The binder covered a largely helical surface of an ANTAR domain-containing protein from Gammaproteobacteria incertae sedis. The site ran from a short helix and its neighbouring strand onto a long helix where leucines lay among charged side chains.

Target sequence: MQRVMVIDESAEHTELLAEALHETGYEIAETLSKPEQLVEHVERLMPDVILVDMVSPDRKVLEEIKRMHSRVPRPVVMFAGKGDSETIGEAVSAGVHAYVVDGFDVRRLRPILDVATARFRETQALLDELAKTRSTLQERKVIERAKGLLMEKKGMGENEAHQALRKLAMDQGKNWLR

Starting minibinder, 72 residues: SELKRRVRRKIREVSEKLEEKIAENEGDYNRLVQLYLLKKVAKKLEKVADGDADDEELKEVMKILDKLEKKI

Predicted starting complex, target first:
């Protein structure tokens, strides 16, 4: 069962949300009336998805979402009373993955949450592939620098320095080679 | 480098296509979110390509650009 954190300033929809989510295999883990300290709440609860229900994107809410996304990124669905292209762009830049205007329809809630989660995973997968490649290259740069130092300071040949670093990596359970 | 120039050109082409699609889809909130998410990825790829990326990183950027473009 997936867990939802809700930010709902007016609390007008909390009961309807709880009923709709329960029927769809989601549960509300926590409801917040204010967006302050969102990161701390998310780190404690580790919700699967965050739902924000407000009339229009509040700068404070978007700033809290942005801080959360830099530390513990999570899928975010935003319900709002209005949205033009610029407003939606700002929300997505902050870390929103689904944006719904003027139509809080509990029957559509599950599909909307699923779409937001899918978009989040897809975006993260693309960025994770890039990050993995960059991490591997940084490790190789460290190894090349260490080899250079062994050759310069200890008088080792390149193959000898490579074998020495390979042995050290194996002793530490690291794989620096292909 | 030749590869770096090609990657930067591709990023500009993809970014321009995204801006066109965003302008064409005013009022389609679901599509706009998709397009803005792709734009967010393209901006991160641009930062990598503008930095000290080597050829292996640039090839990965190109692969991701190809995947991204198919979703536009």
């Amino acid at each position: 069962m997936q867990r939802v954190m809700v930010i709902d300033e007016s609390a007008e929809h909390t009961e309807l949300l709880a009923e709709a989510l329960h029927e769809t295999g989601y549960e509300i883990a926590e409801t917040l009336s204010k967006p302050e300290q969102l990161v701390e709440h998310v780190e404690r609860l580790m919700p699967d998805v965050i739902l924000v229900d407000m009339v229009s994107p509040d700068r404070k809410v978007l700033e809290e979402i942005k801080r959360m996304h830099s530390r513990v990124p999570r899928p975010v669905v935003m319900f709002a009373g209005k949205g033009d292209s610029e407003t939606i762009g700002e929300a997505v830049s902050a870390g929103v993955h689904a944006y719904v205007v003027d139509g809080f329809d509990v029957r559509r809630l599950r599909p909307i949450l699923d779409v937001a989660t899918a978009r989040f995973r897809e975006t993260q997968a693309l960025l994770d592939e890039l990050a993995k490649t960059r991490s591997t290259l940084q490790e190789r740069k460290v190894i090349e620098r260490a080899k250079g130092l062994l050759m310069e300071k200890k008088g080792m040949g390149e193959n000898e320095a490579h074998q020495a670093l390979r042995k050290l990596a194996m002793d530490q359970g690291k794989n620096w080679l292909r | 480098s030749e590869l770096k120039r090609r990657v930067r050109r591709k990023i500009r082409e993809v970014s321009e296509k995204l801006e066109e699609k965003i302008a064409e889809n005013e009022g389609d909130y679901n599509r706009l979110v998709q397009l803005y998410l792709l734009k967010k990825v393209a901006k991160k790829l641009e930062k990598v390509a503008d930095g000290d990326a080597d050829d292996e990183e640039l090839k990965e950027v190109m692969k991701i650009l190809d995947k991204l473009e198919k979703k536009i």

All structures and binding outcomes here were predictions about the interface, and none was checked by experiment. The starting binder met the target through its second and third helices. A script chose the mutations and applied them to the running best.

Round 1 put threonine in place of Glu60, and computed binding went up. On the binder's third helix, the glutamate had rested against target Leu130 and Thr133, close to the like charge of Glu129. Threonine touched all three and hydrogen-bonded to Thr133, while binder Asp52 gained salt bridges to target Arg134 and Lys141. Relief of charge repulsion probably helped, as may the new polar contacts. The mutation was kept.

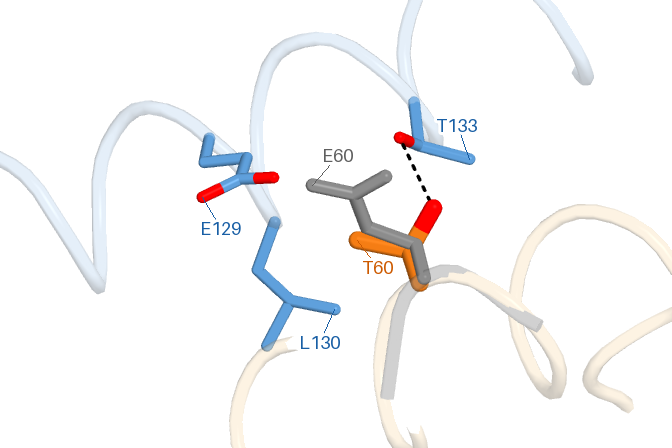
Threonine in place of Glu60 beside target Glu129, Leu130 and Thr133, with the old side chain gray, the new one orange and target residues blue. Dashes in these pictures mark polar contacts in a single prediction; a bond that most other predictions lack is treated as absent in the text.

With alanine in place of Thr60, round 2 sent computed binding down. Alanine still touched target Thr133 but lost the hydrogen bond and no longer reached Glu129 or Leu130. The salt bridges from binder Asp52 also disappeared. Since alanine is uncharged too, threonine apparently offered more than the removal of a charge. Thr60 stayed.

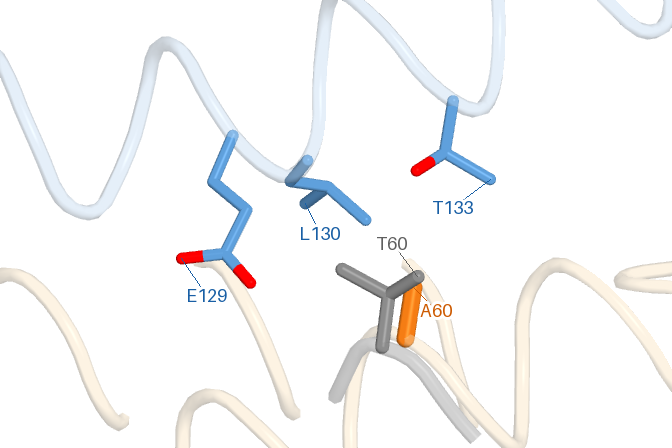
Alanine in place of Thr60, with target Glu129, Leu130 and Thr133.

Round 3 tried aspartate in place of Glu56, leaving computed binding about the same. Both acids formed a salt bridge from the third helix to target Arg140, so the shorter reach seemed not to matter. The running best kept Glu56.

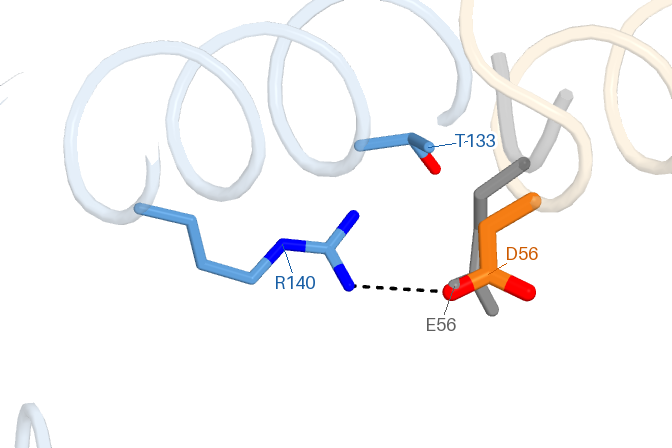
Aspartate in place of Glu56, with target Thr133 and Arg140.

Round 4 combined alanine in place of Tyr29 with aspartate in place of Asn30, and computed binding rose. Both positions lay near the start of the second helix. Tyrosine had leaned on target Ile88 and Val101, which alanine only grazed. Aspartate replaced asparagine's hydrogen bonds to target Arg119 with a salt bridge, and binder Glu26 came against target Ser85. The charge pair could have helped, as could the reduced bulk, but neither mutation was tested alone. Both were carried forward.

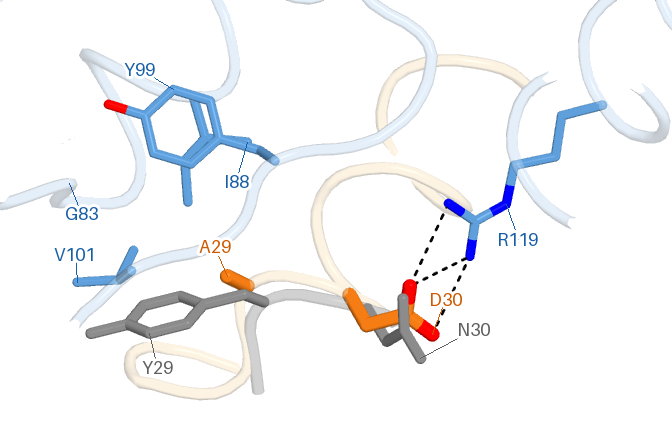
Alanine in place of Tyr29 and aspartate in place of Asn30, with target Ile88, Tyr99, Val101 and Arg119.

Arginine in place of Lys44, in round 5, made little difference to computed binding. Either side chain lay against target Leu127 from the second helix, presumably through its hydrocarbon stem, and the larger charged tip found no new partner. Lys44 was retained.

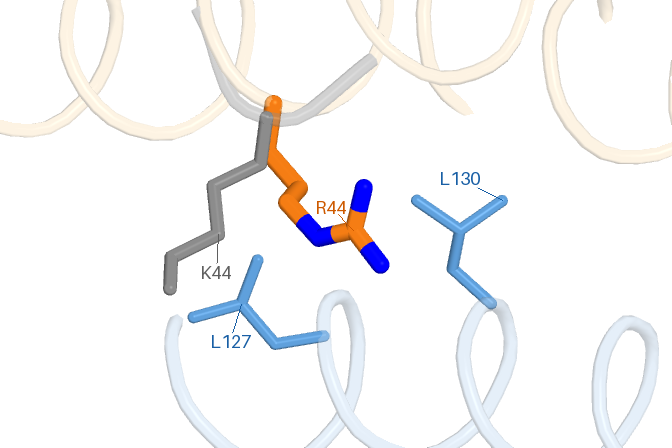
Arginine in place of Lys44, with target Leu127 and Leu130.

In round 6, with arginine in place of Lys63, computed binding held steady. This third-helix position kept its salt bridge to target Glu129, suggesting that either positive group served. The mutation was set aside.

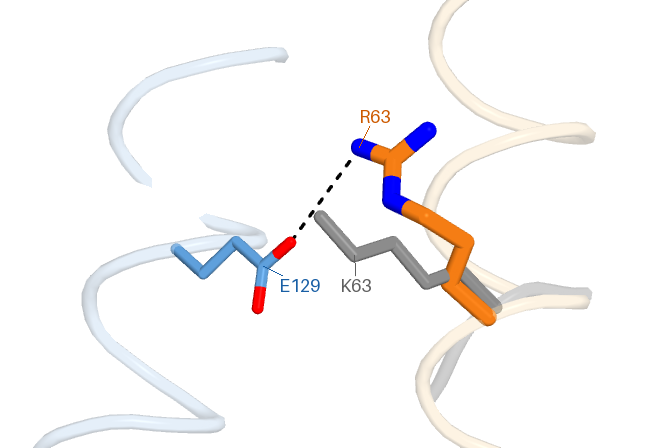
Arginine in place of Lys63, with target Glu129.

Round 7 introduced glutamate in place of Gln34, and computed binding hardly moved. The glutamine, on the second helix, had only brushed target Arg119, whereas glutamate formed a salt bridge with it. Binder Asp30 already paired with that arginine, so another acid may have had little to add. The running best was unchanged.

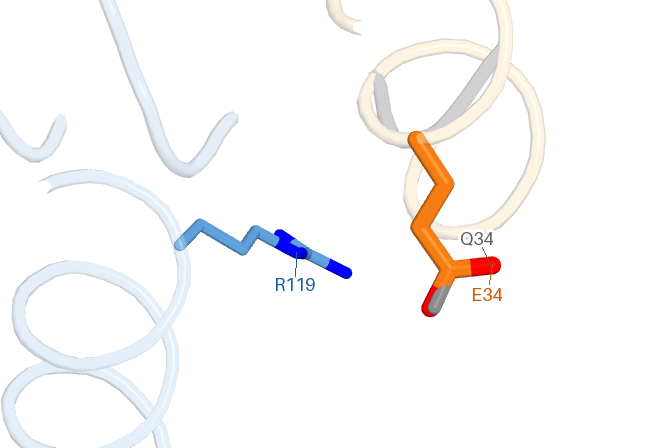
Glutamate in place of Gln34, with target Arg119.

Alanine in place of Leu45 took computed binding up in round 8. Leucine had made only glancing contact with target Leu130, yet the smaller alanine settled against it. Along the same binder helix, Val41 gained contact with target Leu126 and Leu127, and Lys44 with target Leu130. Less bulk may have let the second helix sit more snugly on these leucines. The gain came despite losses, including binder Lys40's hydrogen bond to target Ser93 and binder Glu57's salt bridge to target Arg134. Ala45 joined the running best.

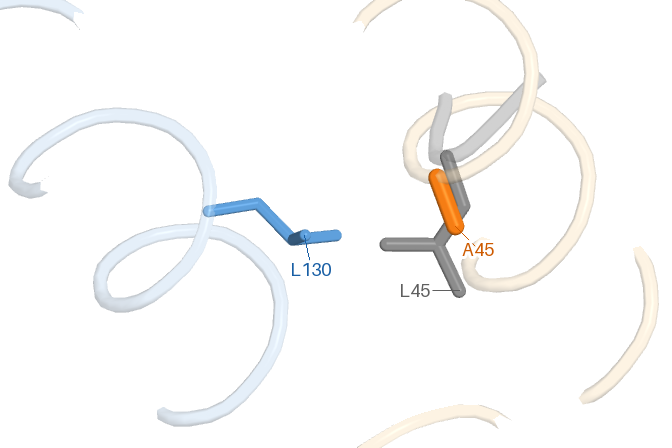
Alanine in place of Leu45, with target Leu130.

Round 9 paired glutamine in place of Lys44 with valine in place of Ile64, and computed binding stayed level. Glutamine preserved the contacts with target Leu127 and Leu130. On the third helix, the shorter valine kept Leu130 but gave up Leu126 and Glu129, and the salt bridge to target Glu129 passed from binder Lys63 to Lys67. The contacts did not explain why the lost packing cost so little. Neither mutation was kept.

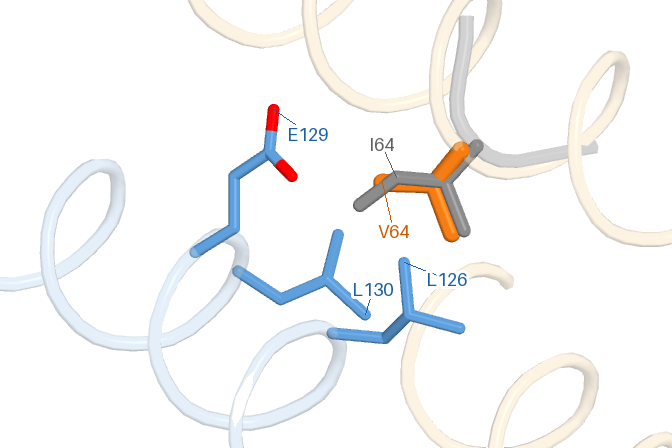
Valine in place of Ile64, with target Leu126, Glu129 and Leu130.

For round 10, serine in place of Ala29 left computed binding much as it was. Where alanine had skimmed target Ile88, Tyr99 and Val101, serine hydrogen-bonded to the Tyr99 backbone. That bond may only have repaid the cost of taking a hydroxyl out of water. Ala29 remained.

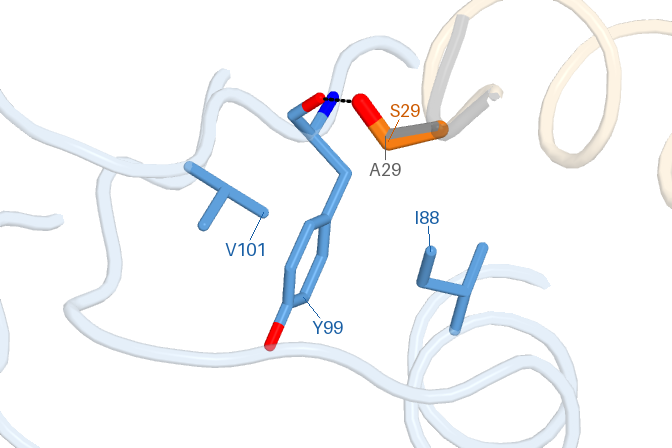
Serine in place of Ala29, with target Ile88, Tyr99 and Val101.

Round 11 tested histidine in place of Glu26, with no clear shift in computed binding. This loop position still touched target Ser85 but lost its hydrogen bond to that residue's backbone, which suggested that the bond contributed little. The running best kept Glu26.

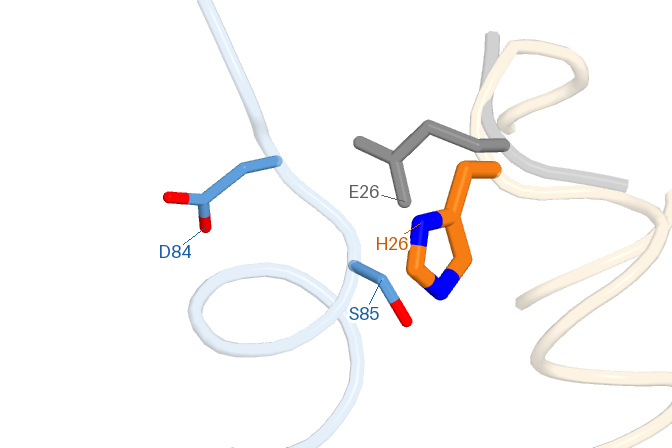
Histidine in place of Glu26, with target Asp84 and Ser85.

Leucine in place of Ala29 and glutamine in place of Glu57 came together in round 12, and computed binding was essentially unchanged. Leucine reached target Gly83, Ile88 and Val101, while binder Glu26 lost its hold on target Ser85. On the third helix, glutamine kept the contacts with target Thr133 and Leu137 and added a hydrogen bond to the Thr133 backbone. Gains and losses may have cancelled, though the two mutations could not be separated. Both were dropped.

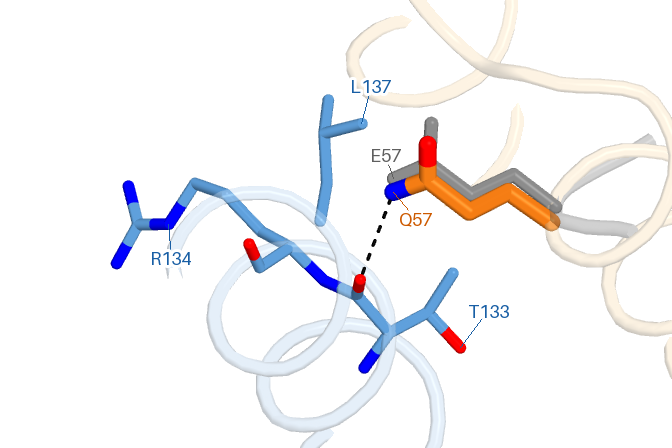
Glutamine in place of Glu57, with target Thr133, Arg134 and Leu137.

Round 13 put threonine in place of Lys40, and computed binding stayed flat. Lysine had stretched from the second helix to hydrogen-bond with the backbone of target Val92, whereas threonine scarcely reached Val92 or Leu127. The bond appeared dispensable, but Lys40 stayed in the running best.

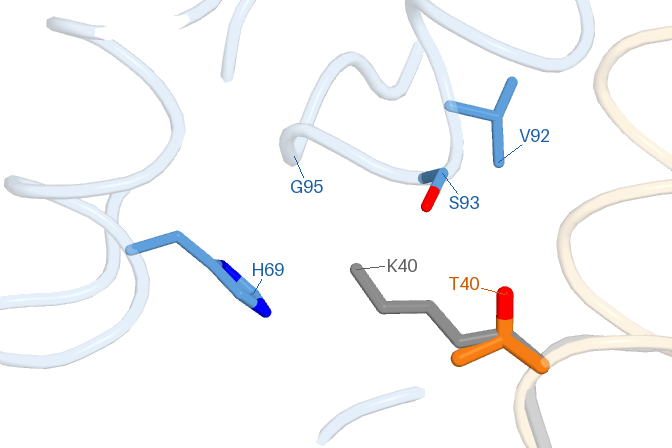
Threonine in place of Lys40, with target Val92, Ser93 and Gly95.

With leucine in place of Asp54, round 14 showed no real change in computed binding. This loop position went from a faint touch on target Leu137 to fuller packing, and binder Glu56 gained a salt bridge to target Arg140. Binder Ile64 lost contact with target Leu126, possibly offsetting both. The mutation was not adopted.

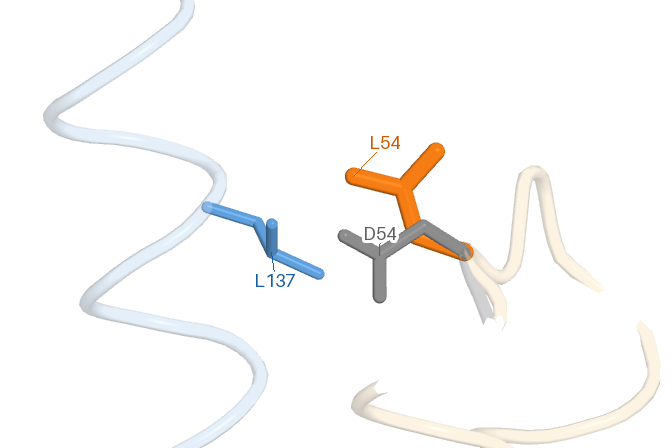
Leucine in place of Asp54, with target Leu137.

Serine in place of Asp54, in round 15, also left computed binding about level. Like aspartate, serine only grazed target Leu137, and binder Ile64 again lost target Leu126. With acidic, hydrophobic and small polar residues faring alike, the position seemed permissive. Asp54 was retained.

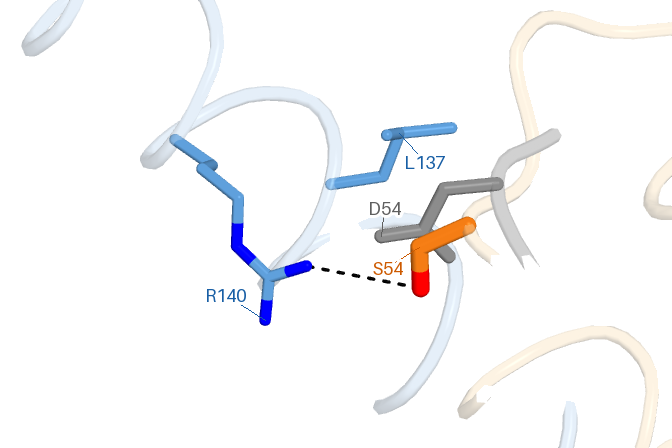
Serine in place of Asp54, with target Leu137 and Arg140.

Round 16 tried phenylalanine in place of Tyr36, and computed binding was little altered. Without its hydroxyl, this second-helix residue lost its hydrogen bonds to target Ser85, but the ring still covered Ile88, Gly89 and Val92 and touched Ser85. Binder Glu26 picked up a hydrogen bond to that serine. Either the ring did most of the work or the new bond compensated. Tyr36 stayed.

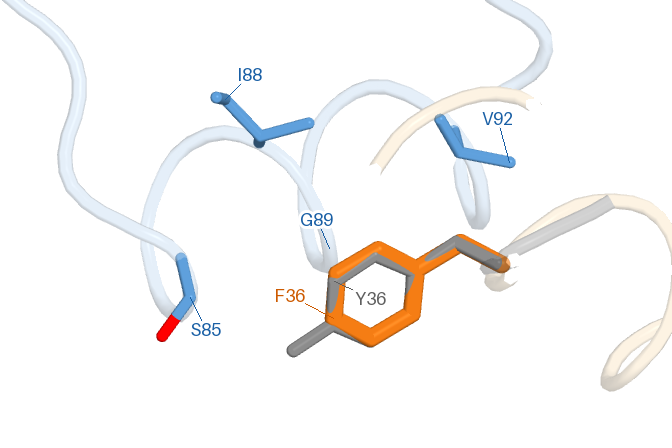
Phenylalanine in place of Tyr36, with target Ser85, Ile88, Gly89 and Val92.

The best design overall came from round 8, with computed binding far above that of the start. It carried alanine in place of Tyr29, aspartate in place of Asn30, alanine in place of Leu45 and threonine in place of Glu60.

Final sequence: SELKRRVRRKIREVSEKLEEKIAENEGDADRLVQLYLLKKVAKKAEKVADGDADDEELKTVMKILDKLEKKI

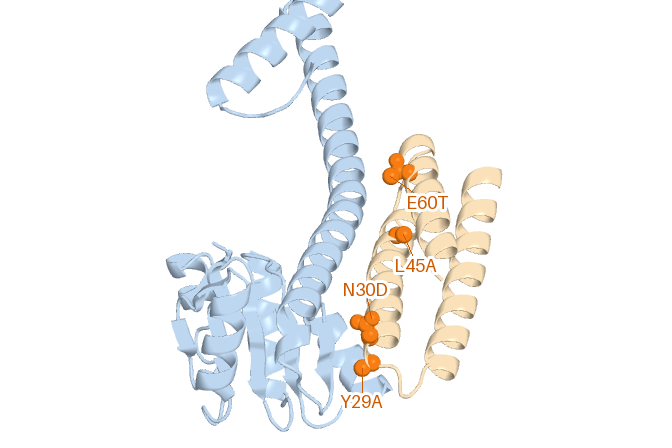
The whole final complex, with the target pale blue, the binder pale orange and side chains that differ from the start as orange spheres.

The predictions favored a close hydrophobic fit along two target patches. On the short helix and strand, binder Leu32, Val33, Leu37 and an aromatic ring at position 36 covered the surface around target Ile88, Val92 and Tyr99, although only position 36 was varied. On the long helix, binder Val41, Lys44, Ala45, Val48 and Ile64 covered target Leu126, Leu127 and Leu130, with a small side chain preferred at position 45.

Around these patches, the favored design matched charges: binder Asp30 faced target Arg119, Asp52 faced Lys141, Lys63 faced Glu129 and Lys71 faced Glu122. The support for Asp30 came only together with Ala29. At position 60 the predictions preferred neutral threonine, though in the final model it kept only its packing against target Glu129. They argued against glutamate or alanine there, and against leucine's bulk at position 45. Like-for-like charge swaps and extra polar contacts at positions 29 and 34 brought no predicted gain.